A phenylalanine on one of its helices was the landmark of the site on this target, a STAS domain-containing protein from Gammaproteobacteria. Aliphatic side chains lay nearby, along with several polar and charged ones. The binder was a 76-residue minibinder that met this surface with three β-strands.

Target sequence: MSTEIKLPENLTIHHIEDHFNELNQLFNNAENAIKIEASAVETIDSAGLQTLLVLIKNSRDNEKSISWENPVKIIQTSADKLGLSQALLLTSNSGPSIET

Starting binder: SNIVEALILHAEFDPKTGKTKIIIARIEKEGNDLRMDVFEFEVDREEDVVEVFDYFRNAGDPTPEEIREYIKKYQN

In silico complex, binder last:
Amino acid sequence: MSTEIKLPENLTIHHIEDHFNELNQLFNNAENAIKIEASAVETIDSAGLQTLLVLIKNSRDNEKSISWENPVKIIQTSADKLGLSQALLLTSNSGPSIET
Amino acid sequence: SNIVEALILHAEFDPKTGKTKIIIARIEKEGNDLRMDVFEFEVDREEDVVEVFDYFRNAGDPTPEEIREYIKKYQN
């Protein structure tokens, strides 16, 4: 059974402590599989990305699977700039068919 | 509680003051639960960021007051 966890619209330094605490409870309460639902995200910065990395890493250390739903372009672009795409599990397995 | 990670969430040089603004998070693990504490301060020199970050990573479990006292040595 998978748990869908929806990311907030602004996952940025401004409220990162509150966002982390809320997300950590959701990640921790999920049993086996987490789907990170990102369609609402309008802004994300390095604080948001590093926070997600910690949450993902901790969940995988606890034997939970992580997948993304609707990883909007701003997340993918920002992760690429920081070299975090593979660690955040945002790398594509679909092959070379994606265009603007 | 054990520290899991220290993160530099933001580091920005301010040309108006000549100082570097730093925001660091310390994330601690207690069982399966994580907690984050966020610290915002300025340092006089950009190269001091590495030393302050190393403190946050290695300091065990300091109180907020102990952290503030440590950081003072990087502020005029």

All structures and outcomes here came from computation, not experiment. Each candidate added mutations to the best design so far, the incumbent, and was compared with it.

## Candidate 1: L9E, L34Y, M36R

With L9E, L34Y and M36R, one would have expected far weaker binding than from the starting design. Binder L9 had packed against target I13 and A47, while binder L34 and M36 rested on the landmark, target F20. No reliable pose emerged, perhaps because charged or bulkier groups suited these greasy contacts poorly.

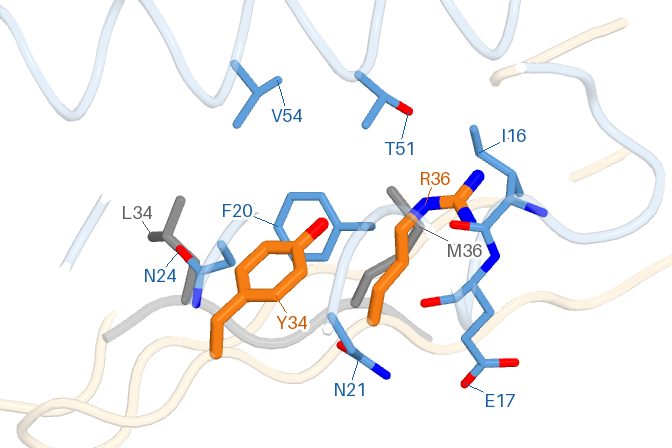
L34Y and M36R laid onto the earlier pose near target E17, F20 and N24, with old side chains gray, new ones orange and target residues blue. Only one of the repeated predictions is pictured each time, with dashes for its possible hydrogen bonds; a bond that most other predictions lack is treated as absent in the text.

## Candidate 2: E5K, L7A, L9V

E5K, L7A and L9V were a large predicted gain, and this became the incumbent. Oddly, all three first-strand positions lost steady contact with the target. The pose shifted: binder I8 traded a backbone hydrogen bond for packing on target A47 and Q50, and binder E12 hydrogen-bonded to target H14. Smaller side chains may have let the strand settle differently.

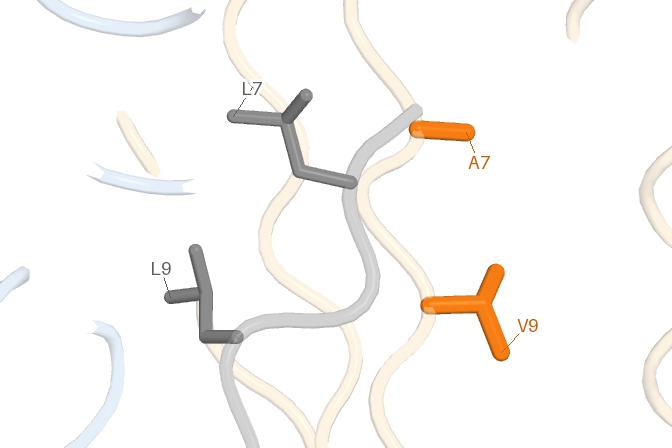
L9V and L7A, with the old binder laid onto the new pose and no target residue close enough to draw.

## Candidate 3: E12L

With E12L present, the binder's modelled hold loosened. Leucine packed on target I13 but gave up the hydrogen bond to target H14, suggesting that a polar partner for the histidine was worth more than extra grease.

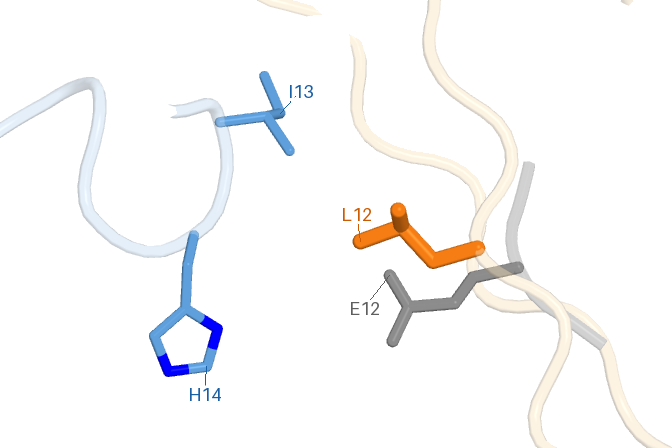
E12L beside target I13 and H14.

## Candidate 4: S1L

Next came S1L. The computed verdict: a loss. Neither residue at the binder's tip made steady contact with the target, so the contacts offered no explanation.

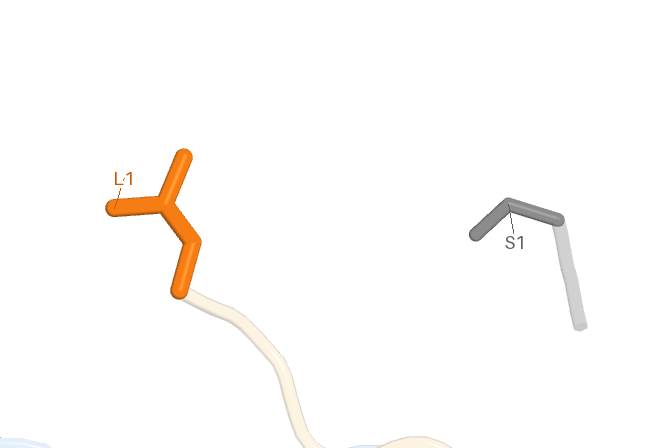
S1L, with the old binder laid onto the new pose and no target residue within drawing range.

## Candidate 5: E12D, D33S, L34I

The E12D, D33S and L34I variant was expected to bind much more weakly. Binder D12 still reached target H14, but S33 lost the hydrogen bonds to target N24 and N28. Binder I34 kept leucine's packing partners without its backbone bond to N24. Losing these polar anchors was a plausible cause.

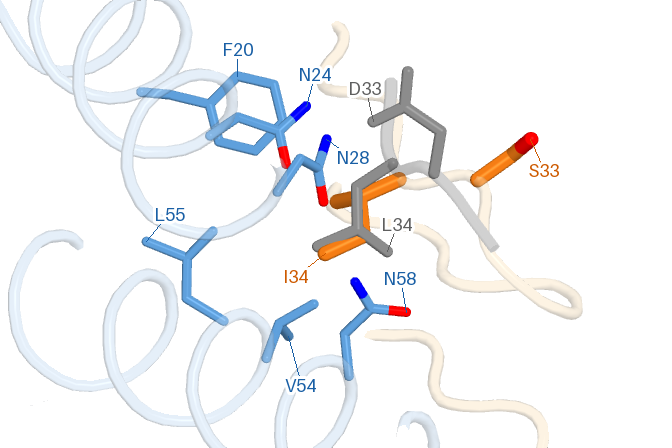
L34I and D33S near target F20, N24 and N28.

## Candidate 6: H10W, K29F, M36L

H10W, K29F and M36L were a heavy predicted loss. Binder H10 had packed on target I13, M36 on target I16, E17 and F20, and K29 had formed a salt bridge with target D61. Phenylalanine cannot pair charges, but without a dependable pose the blame could not be assigned.

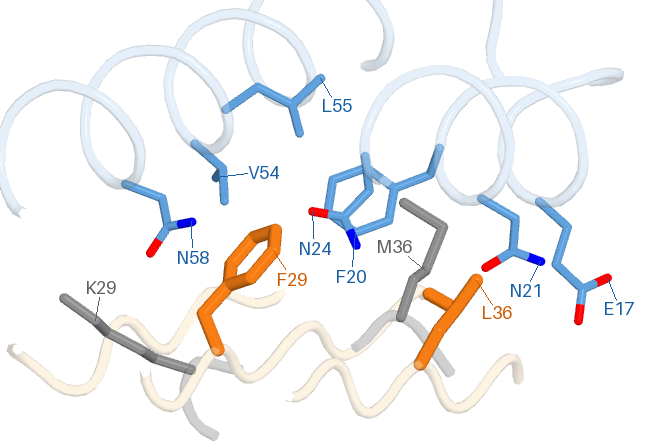
M36L and K29F near target E17, F20 and N58.

## Candidate 7: K5E

Once K5E restored the original glutamate, the predicted hold tightened, making a new incumbent. Binder E5 packed on target V54, where lysine had made no steady contact, and nearby target K57 probably favored an acid. The gain came even though binder D33 lost its hydrogen bonds.

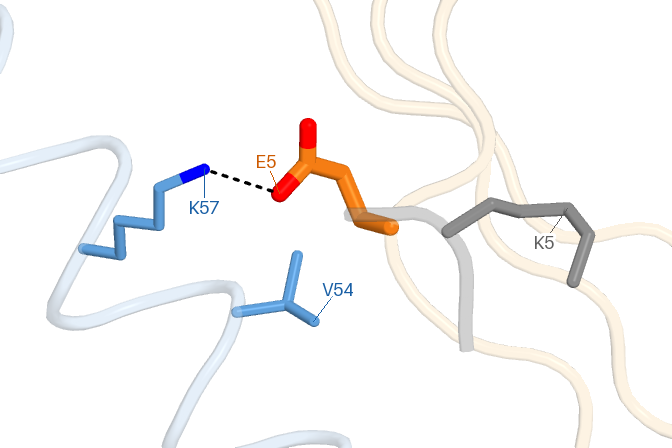
K5E beside target V54 and K57.

## Candidate 8: E5S, I8S, N32E

For E5S, I8S and N32E, the computed verdict was a large loss. Binder S5 no longer reached target V54, S8 swapped packing on target Q50 for a backbone bond, and E32 lost touch with target N62. New contacts elsewhere apparently could not compensate.

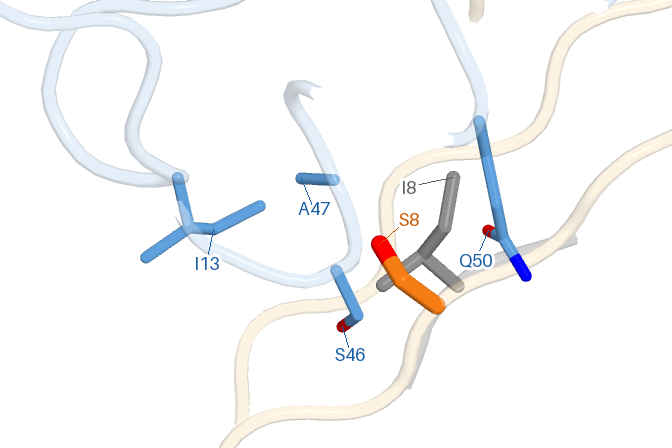
I8S among target I13, S46, A47 and Q50.

## Candidate 9: I8F, E12L, L34R

From I8F, E12L and L34R, one would have expected far weaker binding. The pose became uncertain. E12L had already hurt alone, and arginine brought a charge to where binder L34 had nestled among target F20, V54 and L55, probably a poor match.

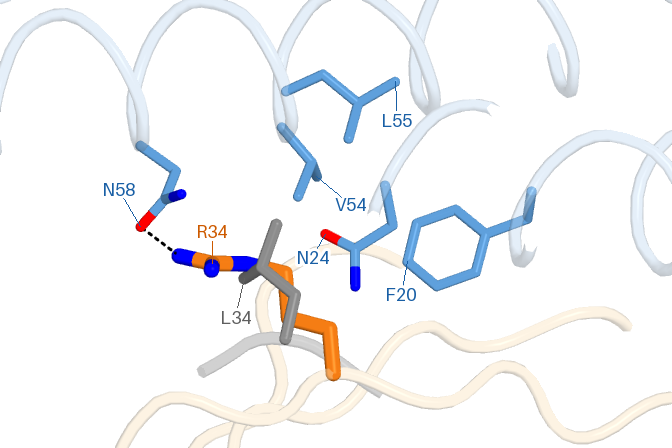
L34R near target F20, V54 and L55.

## Candidate 10: I27M, N32S, R35N

I27M, N32S and R35N were predicted to be roughly binding-neutral, so the incumbent stayed. Methionine, also hydrophobic, kept binder I27's packing on target F20, T51 and V54. Binder S32 lost target N62 but retained the backbone bond to N58, and position 35 only grazed F20 either way.

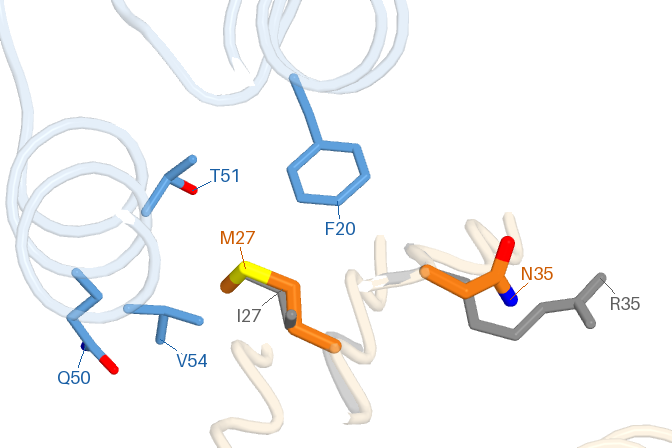
I27M and R35N near target F20, T51 and V54.

## Candidate 11: I8Q, E12Q, L34N

With I8Q, E12Q and L34N, the modelled grip loosened sharply. Binder Q8 added a hydrogen bond to target S46, and Q12 kept one to target H14. But binder N34 lost leucine's packing on target F20, L55 and N58, which hinted that added hydrogen bonds could not replace a filled hydrophobic patch.

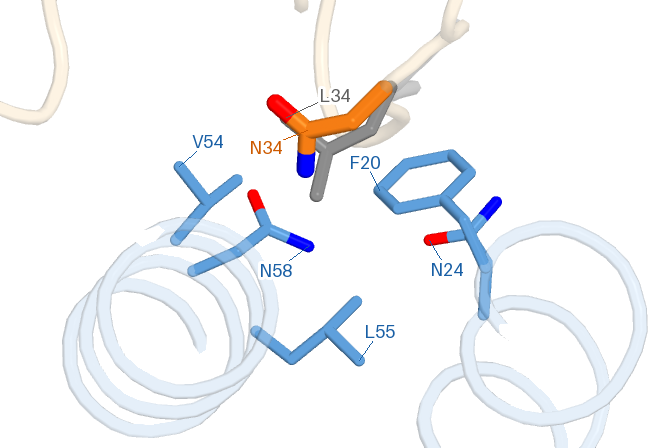
L34N near target F20, N24, V54 and L55.

## Candidate 12: N32K

N32K came next. Predicted verdict: about even, and not kept. Lysine lost a hydrogen bond to target N62 but still packed there and kept the backbone bond to target N58, which needs no particular side chain.

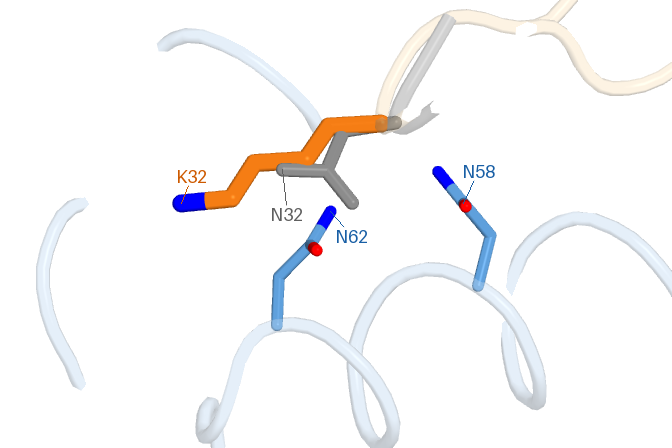
N32K beside target N58 and N62.

## Candidate 13: H10I, E12Y, V38Y

The H10I, E12Y and V38Y variant was expected to bind far less tightly. Yet all three positions kept their partners, while binder I10 added target A47 and Y38 added target I16. The contacts did not account for the drop.

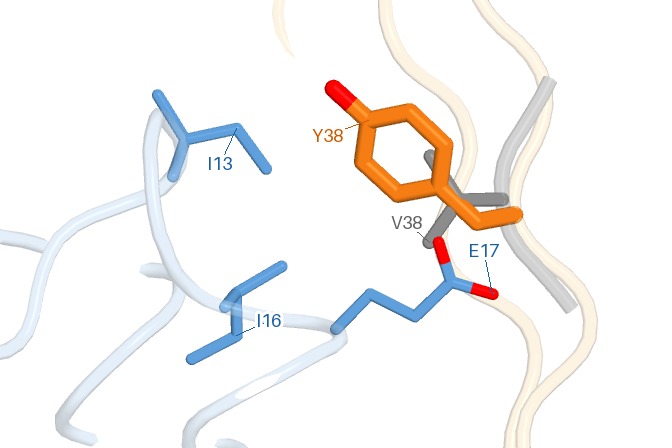
V38Y near target I13, I16 and E17.

## Candidate 14: K29Q, L34H, V38R

K29Q, L34H and V38R were a steep computed loss, with no trustworthy pose. Glutamine removed the charge that had paired with target D61, and histidine put a polar ring at the hydrophobic patch. Either could have outweighed any attraction between binder R38 and target E17.

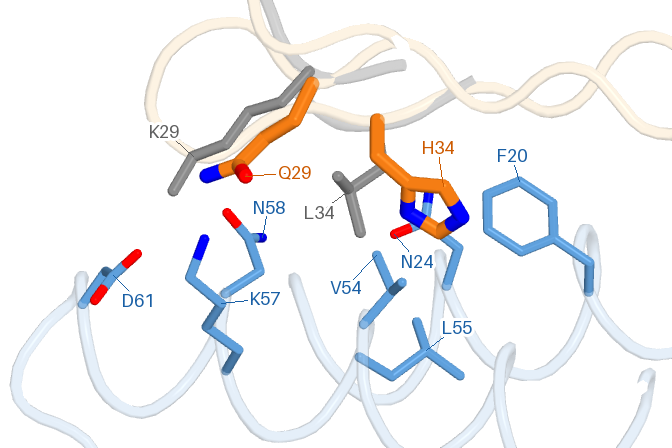
L34H and K29Q laid onto the earlier pose near target F20, N58 and D61.

## Candidate 15: I3P, E30V, N32K

With I3P, E30V and N32K in place, the predicted hold tightened, and all three were carried forward. Binder K32 made backbone bonds to target N58 and N62, and D33 regained target N24 and N28. Since N32K alone had been neutral, the other mutations probably contributed indirectly, as neither position steadily touched the target.

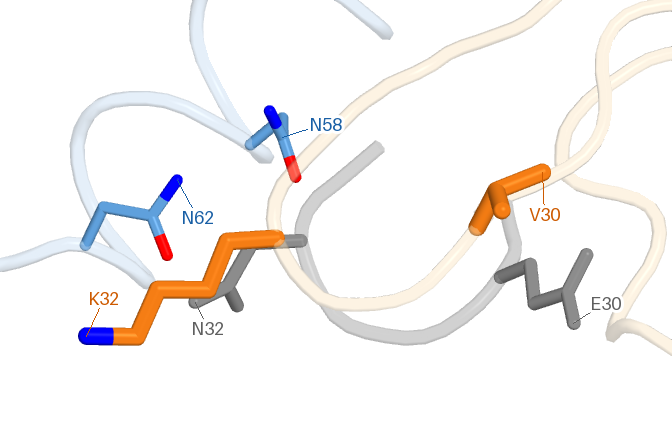
N32K and E30V, shown with target N58 and N62.

## Candidate 16: E5F, A25Y, V38A

For E5F, A25Y and V38A, the modelled verdict was a large loss. Binder F5 packed more widely but forfeited a salt bridge to target K57. Binder Y25 reached target I13, I16 and E17, while A38 scarcely met E17. The added bulk may have disturbed the fit, since contacts with target H14, T51 and L55 slipped.

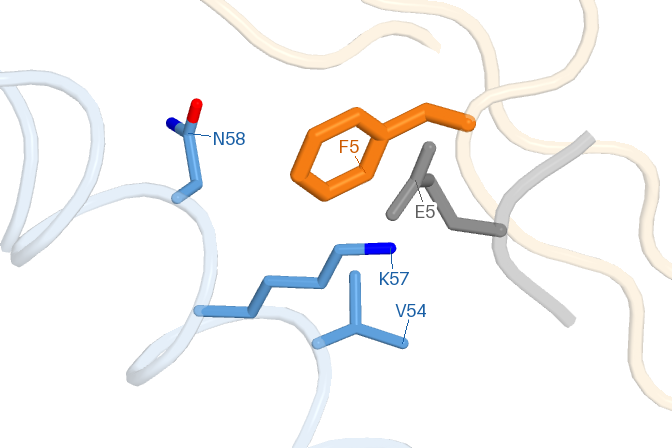
E5F beside target V54, K57 and N58.

## Candidate 17: I23V, I27V, L34W

I23V, I27V and L34W led one to expect much weaker binding, and no convincing pose was found. The valines shortened side chains that had packed on target I13 and around target F20, while tryptophan may have been too large for leucine's place.

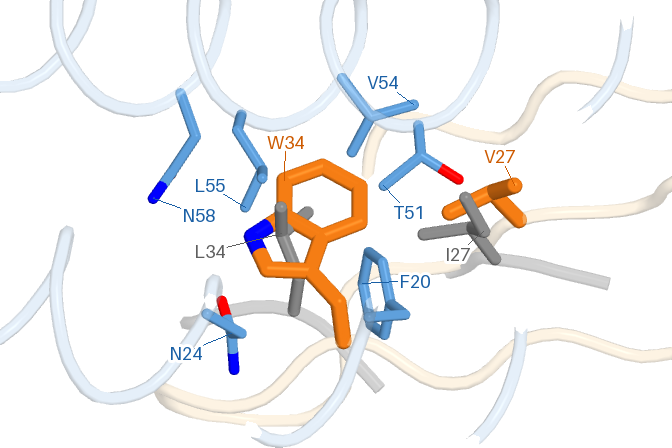
L34W and I27V near target F20, T51, V54 and L55.

## Candidate 18: A6V

A6V was essentially neutral for predicted binding and was not adopted. Alanine had only brushed target V54, whereas valine packed on both V54 and Q50. There was evidently room here, but little reward for filling it.

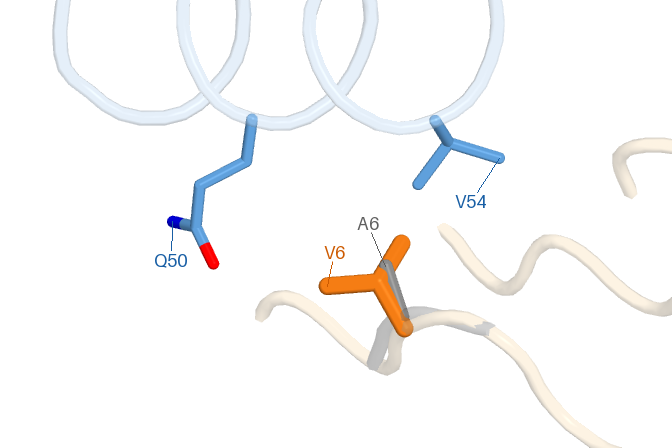
A6V beside target Q50 and V54.

## Candidate 19: K32R, L34T, V38F

With K32R, L34T and V38F, the computed hold loosened greatly, and the pose could not be placed with confidence. Threonine, shorter and more polar than leucine, probably covered the patch at target F20 poorly, though phenylalanine might also have crowded target E17.

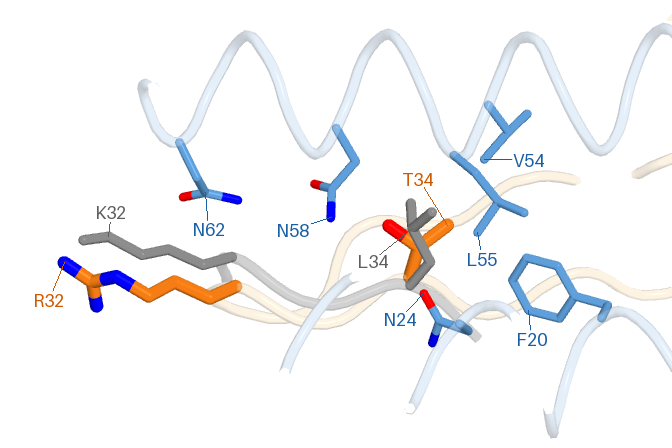
L34T and K32R near target F20, N58 and N62.

## What the target wanted

Candidate 15 was the best overall, carrying I3P, L7A, L9V, E30V and N32K. It had a confidently modelled interface and was predicted to bind far better than the start.

Final binder: SNPVEAAIVHAEFDPKTGKTKIIIARIEKVGKDLRMDVFEFEVDREEDVVEVFDYFRNAGDPTPEEIREYIKKYQN

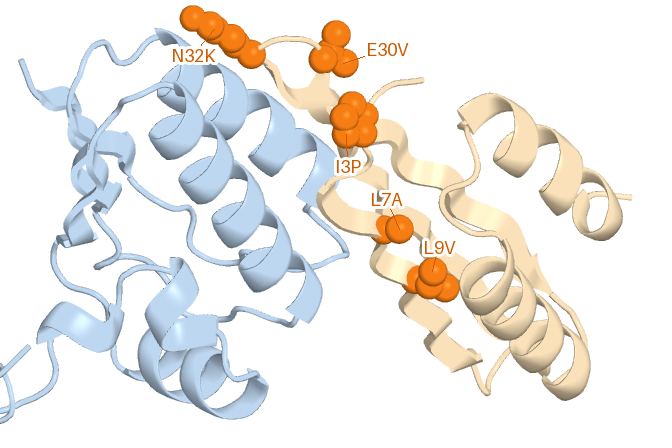
The final complex, target pale blue and binder pale orange, with side chains that differ from the start as orange spheres.

The predictions favored aliphatic side chains over target F20, V54 and L55, supplied by binder L34, I27 and M36, with methionine tolerated at 27. Every candidate that replaced L34 fared far worse, though each carried other mutations too. Binder I8 covered target A47 and Q50, H10 and I23 covered target I13, and V38 met target E17. Small residues at binder positions 7 and 9 accompanied the large early gain.

Around that core, the models favored matched polar partners. Single mutations supported glutamate at binder position 5, by target K57, and at 12, by target H14. Less directly supported were binder K29 against target D61 and D33 against target N24 and N28. Position 32 accepted several side chains while its backbone held target N58.

The predictions argued against polar or oversized replacements for L34, against giving up those polar pairings, and against adding aromatic bulk simply to gain contacts.